User: The target is small, acid-soluble spore protein H, from Bacilli.

Target sequence: MEKQRVREILEAPNLIQVDYAGIPVYIQSVAEDNGTATVFPLDEMDHEQMVEISRLTETVPEKH

Starting minibinder sequence: GSKSKVSKKEKKRYKKQLKKIMRSIKRLLRKLREAVKNRDEDDREIYRSFRREFRYLSRKYEKDPSDKALKKLVKLGKKIWREIKKLAQ

Expert: All the structures and outcomes here are computational predictions, judged at the binding interface, rather than measurements.

User: The first trial gives the binder glutamine in place of Arg13, glutamate in place of Leu28 and tyrosine in place of Lys68. Would this be preferred over the starting design?

Expert: No, the starting design is predicted to bind better. Leu28, in the binder's first helix, rests against the target's Asp46, and glutamate puts a like charge there, which plausibly repels. Gln13 finds no steady partner. Tyr68 reaches target Pro13, but hydrogen bonds to the target's Gln28 and Met45 backbone disappear.

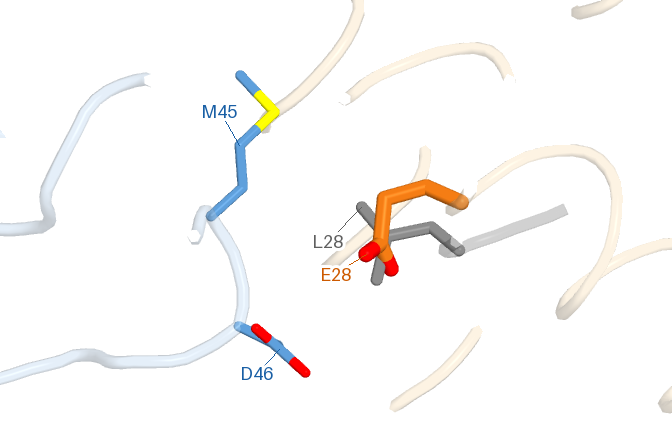
Glutamate in place of Leu28 near target Met45 and Asp46, with the old side chain gray, the new one orange and the target's residues blue. Here and below, any dashes link polar atoms that lie close in one sampled model; some don't hold up in repeat predictions, and the text doesn't count them.

User: Does glutamine in place of Arg13, with tryptophan in place of Leu28, weaken binding?

Expert: Yes, the predicted loss is large. The variant has no reliable placement on the target. Tryptophan may be too bulky beside target Asp46, though the two changes cannot be separated.

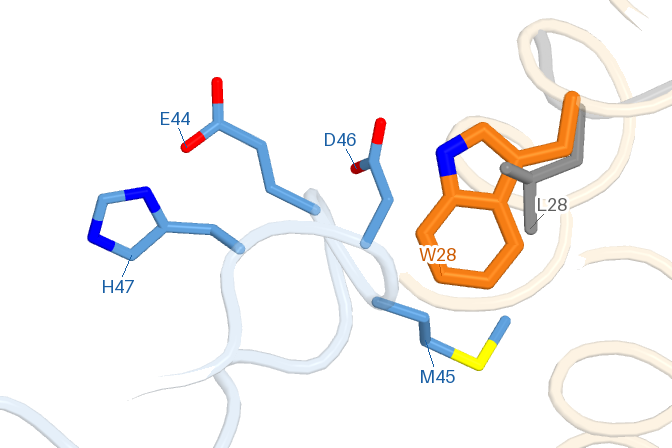
Tryptophan in place of Leu28, laid onto the earlier pose, with target Glu44 through His47.

User: Do histidine in place of Lys20 and valine in place of Leu28 give better affinity?

Expert: No, much poorer predicted affinity, with no trustworthy complex. Binder Lys20 lies along target Leu42 and Asp43, and the shorter replacements may fail to reach that loop.

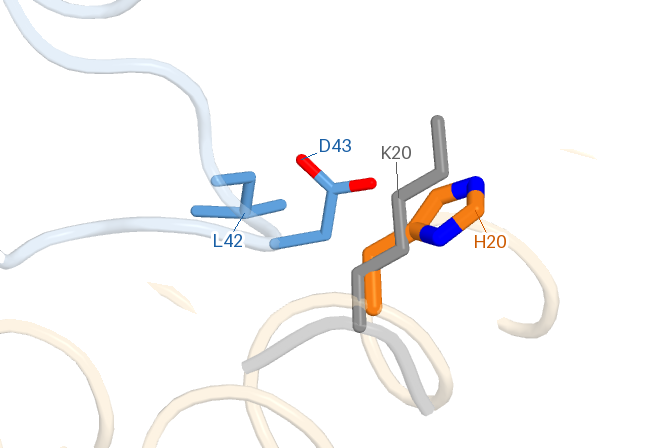
Histidine in place of Lys20, with target Leu42 and Asp43.

User: What is the expected effect of leucine in place of Gln17, arginine in place of Ser24 and leucine in place of Asp67?

Expert: They are expected to diminish binding greatly, and the docking becomes uncertain. Binder Gln17 hydrogen bonds to the target's Gln17 and Tyr26, while Asp67 touches target Asn14. Ser24 sits close enough to bond to the target's Met45 backbone, so arginine may not fit, but it is only one suspect.

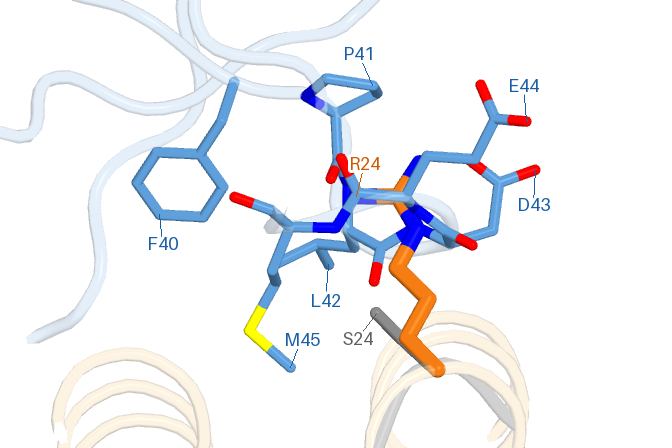
Arginine in place of Ser24, laid onto the earlier pose, with target Phe40 through Met45.

User: Is binding gained or reduced with phenylalanine in place of Ser24 and lysine in place of Ile25?

Expert: Sharply reduced, in the prediction, with no dependable binding arrangement. Phenylalanine cannot make serine's hydrogen bond and probably crowds the loop, while lysine brings charge near the target's hydrophobic Met45.

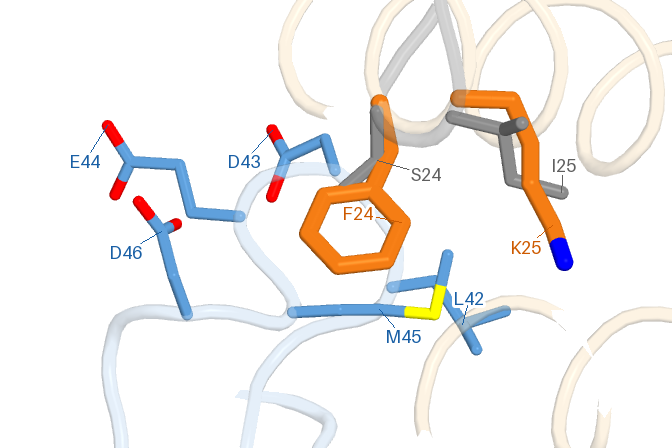
Phenylalanine in place of Ser24 and lysine in place of Ile25, laid onto the earlier pose, with target Leu42 through Asp46.

User: Would methionine in place of Arg13, alone, be preferred?

Expert: No, the starting design is modelled as the better binder. Arg13 only grazes target Glu62, and methionine holds no lasting contact. Losing charge attraction may matter, but the clearer change is distant: binder Lys78 loses its hydrogen bonds to the target's Gln28 and Met45 backbone.

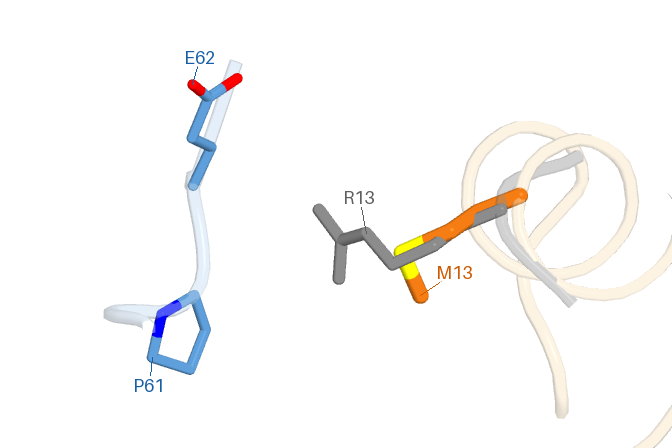
Methionine in place of Arg13, with target Pro61 and Glu62.

User: Does tyrosine in place of both Arg13 and Lys31 weaken binding?

Expert: Yes, severely by prediction, leaving its position on the target unresolved. Binder Lys31 forms a salt bridge with target Asp46, which tyrosine cannot supply, though either change could contribute. The starting design is still the working design.

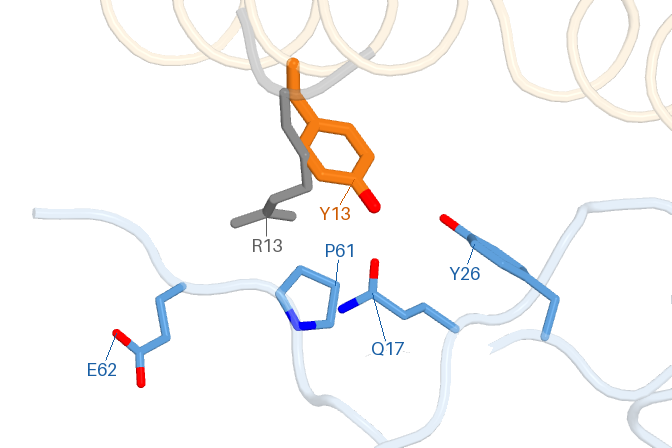
Tyrosine in place of Arg13, with target Gln17, Tyr26, Pro61 and Glu62.

User: Does glycine in place of Asp67 give better affinity?

Expert: Yes, better predicted affinity, and this becomes the working design. Asp67, in the binder's third helix, leans on target Asn14, whereas glycine just brushes Pro13 through Leu15. Removing the side chain may let the helix settle closer, since binder Lys71 gains a hydrogen bond to the target's Leu10 backbone and contact with its Leu15.

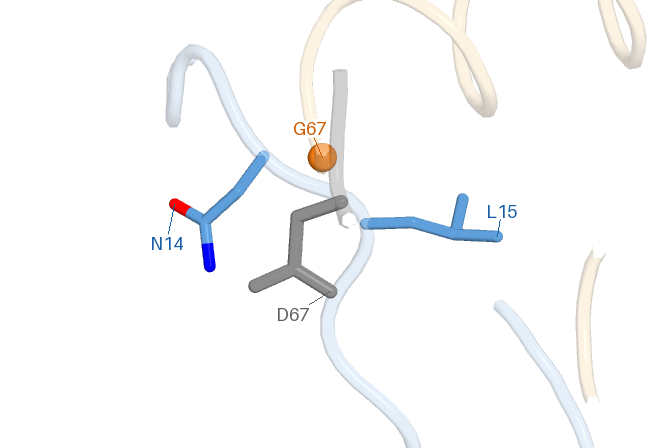
Glycine in place of Asp67, with target Asn14 and Leu15.

User: What should I expect from valine in place of Ile21, leucine in place of Arg27 and histidine in place of Lys31?

Expert: Expect greatly diminished binding. Val21 keeps isoleucine's contacts with target Leu42 and Met45, but Leu27 and His31 engage nothing steadily. The salt bridge to target Asp46 goes, as do binder Leu28's contact there and Ser24's bond to the Met45 backbone. Removing positive charge beside this acidic loop probably loosens it.

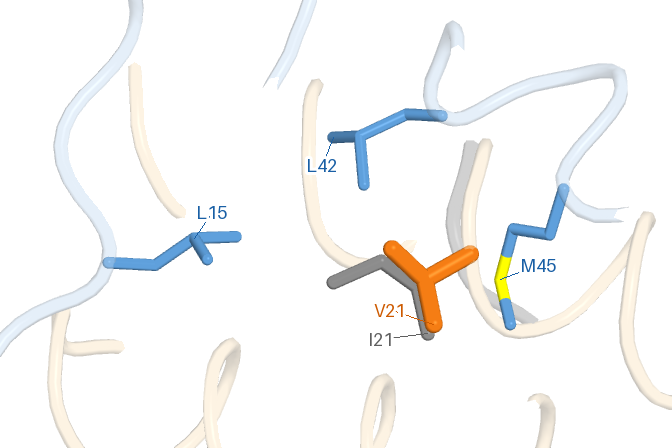
Valine in place of Ile21, with target Leu15, Leu42 and Met45.

User: Is binding gained or reduced with leucine in place of Gly67, arginine in place of Lys71 and serine in place of Lys78?

Expert: Heavily reduced, as computed, and no convincing complex emerges. Leucine refills the space glycine opened, arginine may disturb Lys71's bonds to the target backbone, and serine is probably too short to reach target Gln28, Phe40 and Glu48. Any could be responsible.

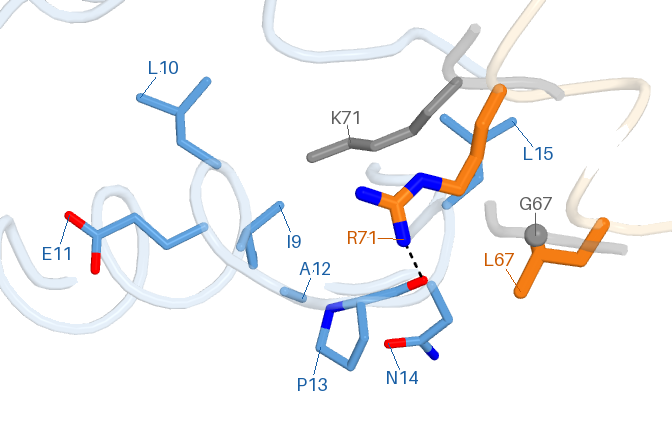
Arginine in place of Lys71 and leucine in place of Gly67, with target Ile9 through Leu15.

User: Would methionine in place of Arg23 and phenylalanine in place of Lys78 be preferred?

Expert: No, the working design is predicted to bind better. Neither residue at binder position 23 has a steady partner. Phe78 lies against target Gln28, Phe40 and Met45, but gives up lysine's hydrogen bonds and its salt bridge to Glu48. The rigid ring may not repay that loss.

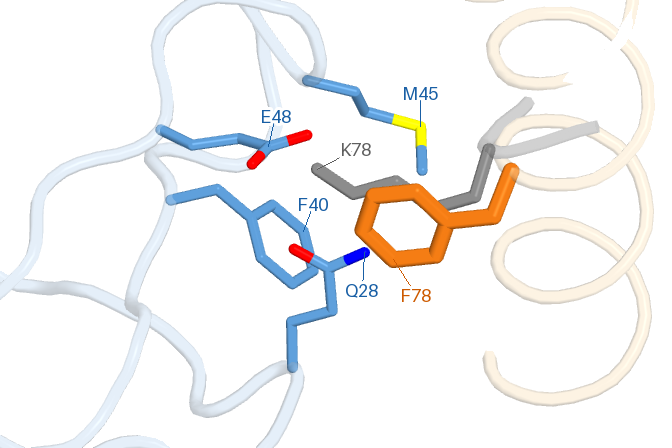
Phenylalanine in place of Lys78, with target Gln28, Phe40, Met45 and Glu48.

User: Do alanine in place of Ser24, valine in place of Ile25 and tryptophan in place of Arg27 weaken binding?

Expert: Yes, substantially in the prediction. Alanine still touches the target loop but lacks the hydroxyl that bonds to the Leu42 and Met45 backbone, and valine hardly reaches Met45. Trp27 meets target Asp46 while binder Leu28 and Lys31 lose it, suggesting the ring displaces them.

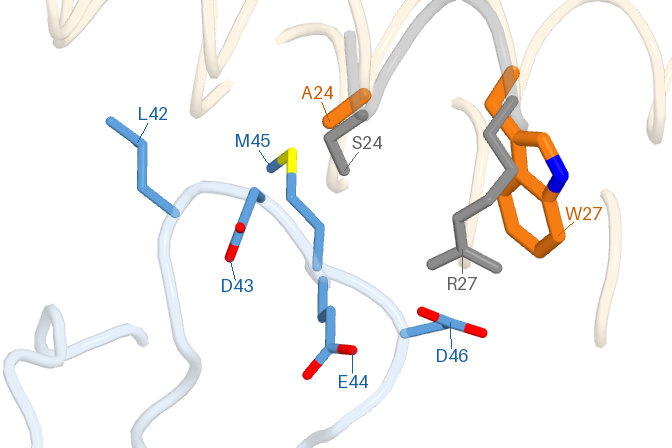
Alanine in place of Ser24 and tryptophan in place of Arg27, with target Leu42 through Asp46.

User: Do glutamine in place of Arg13 and methionine in place of Lys78 improve affinity?

Expert: Yes, predicted affinity improves, and both are carried forward. Position 13 has no steady contact either way. Met78 gives up lysine's polar bonds, as phenylalanine did, but adds target Tyr26 to its contacts with Gln28 and Phe40. A flexible hydrophobic chain may fit this aromatic strand surface better, though it is not tested alone.

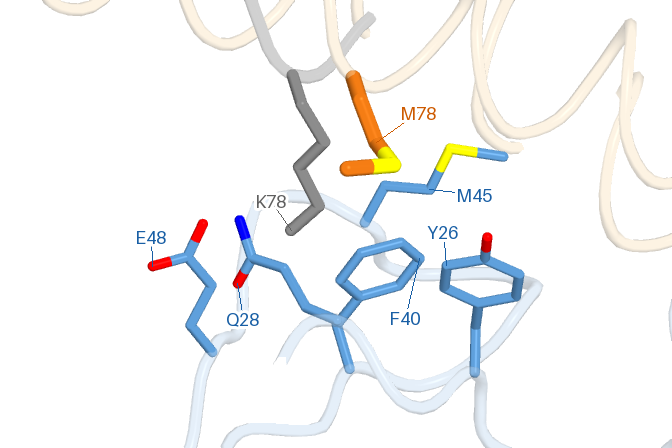
Methionine in place of Lys78, with target Tyr26, Gln28, Phe40, Met45 and Glu48.

User: What is the expected effect of leucine in place of Arg27 by itself?

Expert: It is expected to diminish binding. In the working design Arg27 now forms a salt bridge with target Asp46, and leucine offers no substitute, which is the likely cost. Binder Ile25 also loses target Met45, and Trp81 its hydrogen bond to target Glu48.

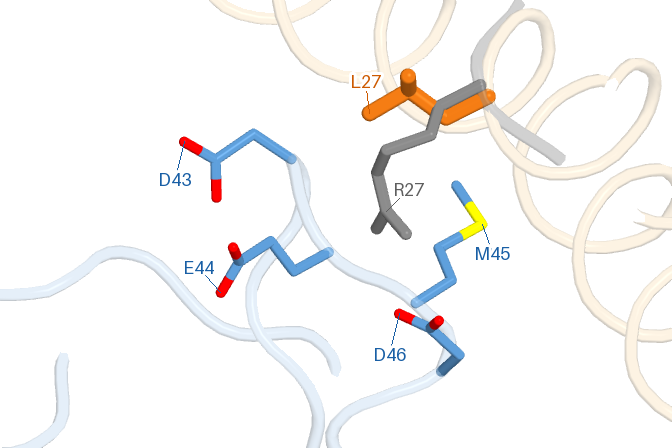
Leucine in place of Arg27, with target Asp43 through Asp46.

User: Is binding gained or reduced with glutamine in place of Lys9, valine in place of Leu70 and glycine in place of Val74?

Expert: Greatly reduced, the prediction suggests, with no credible docking. Lys9 only skims target Glu62, but Leu70 covers target Leu15, and Val74 covers Tyr26 and Phe40. Shrinking both probably hollows out the hydrophobic contact, and glycine may also destabilize the middle of the helix.

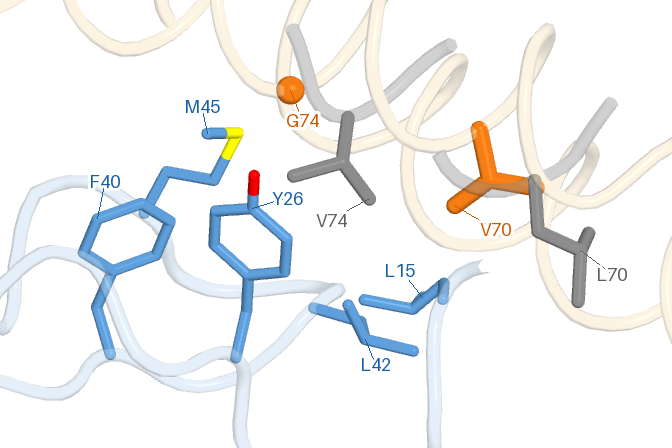
Glycine in place of Val74 and valine in place of Leu70, with target Leu15, Tyr26, Phe40, Leu42 and Met45.

User: Would leucine in place of both Lys20 and Ile25 be preferred?

Expert: Yes, it is predicted to bind better and becomes the working design. Leu20 keeps lysine's contacts with target Pro24, Leu42 and Asp43, and may suit the first two better, being hydrophobic. Leu25 touches target Met45 less than isoleucine did, while binder Arg23 gains a salt bridge with target Asp43. The pair shares the credit.

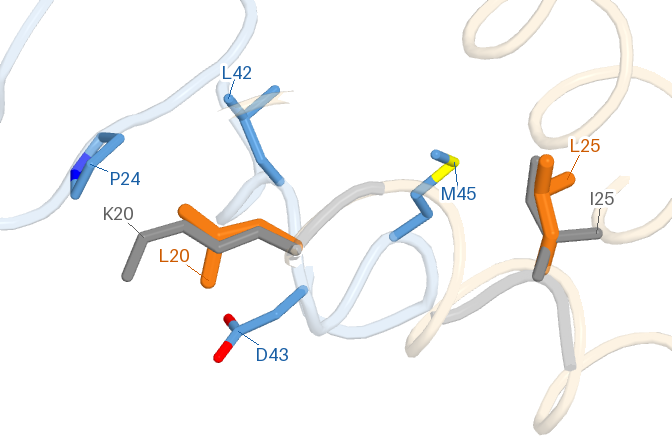
Leucine in place of Lys20 and Ile25, with target Pro24, Leu42, Asp43 and Met45.

User: Does valine in place of Leu70, alone, weaken binding?

Expert: Yes, the computed drop is large. Both residues touch target Leu15, so the contacts do not explain it. Valine's shorter reach and poorer fit in helices are possible reasons.

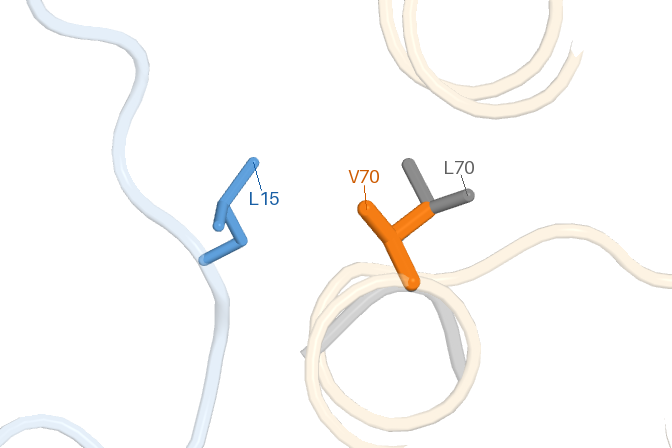
Valine in place of Leu70, with target Leu15.

User: Do alanine in place of Lys9, leucine in place of Gln17 and phenylalanine in place of Lys75 give better affinity?

Expert: Yes, better modelled affinity, and all three are kept. Leu17 loses a hydrogen bond to the target's Gln17 but stays against it and Leu42. Phe75, like lysine, scarcely meets target Tyr26. Binder Ala9, Glu10 and Gln13 now contact target Pro61, and Gln13 bonds to the target's Thr59 backbone. This extended interface may explain the gain, though no change is isolated.

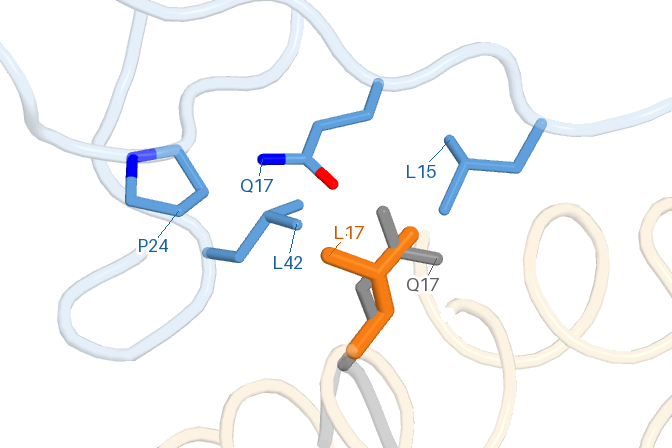
Leucine in place of Gln17, with target Leu15, Gln17, Pro24 and Leu42.

User: Which design is best overall?

Expert: This last one, which has a confidently modelled interface and is predicted to bind far better than the start. It carries Ala9, Gln13, Leu17, Leu20, Leu25, Gly67, Phe75 and Met78.

Final sequence: GSKSKVSKAEKKQYKKLLKLIMRSLKRLLRKLREAVKNRDEDDREIYRSFRREFRYLSRKYEKDPSGKALKKLVFLGMKIWREIKKLAQ

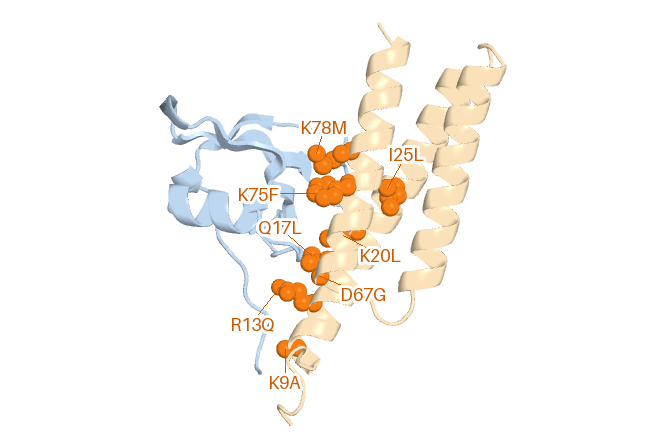
The final complex, with the target pale blue, the binder pale orange and side chains that differ from the start as orange spheres.

User: What does this target want from a binder?

Expert: The predictions favor a hydrophobic center spread across two helices. In the first, binder Leu17, Leu20 and Ile21 cover target Leu42 and its neighbors. In the third, Leu70 covers target Leu15, while Val74 and flexible Met78 meet Tyr26 and Phe40.

At the target's acidic loop, they favor a small hydrogen-bonding Ser24, leucine at 28 and positive residues at 23, 27 and 31, with Trp81 and Lys85 engaging target Glu48. At the edges, Gly67 and Lys71 bond to the target backbone, and Ala9 and Gln13 lie against target Pro61.

The clearest things to avoid are shortening Leu70, removing Arg27's charge and putting methionine at 13. Combined changes also argue, less certainly, against bulk at 24, 28 or 67, negative charge facing target Asp46, and losing Lys31 or Val74.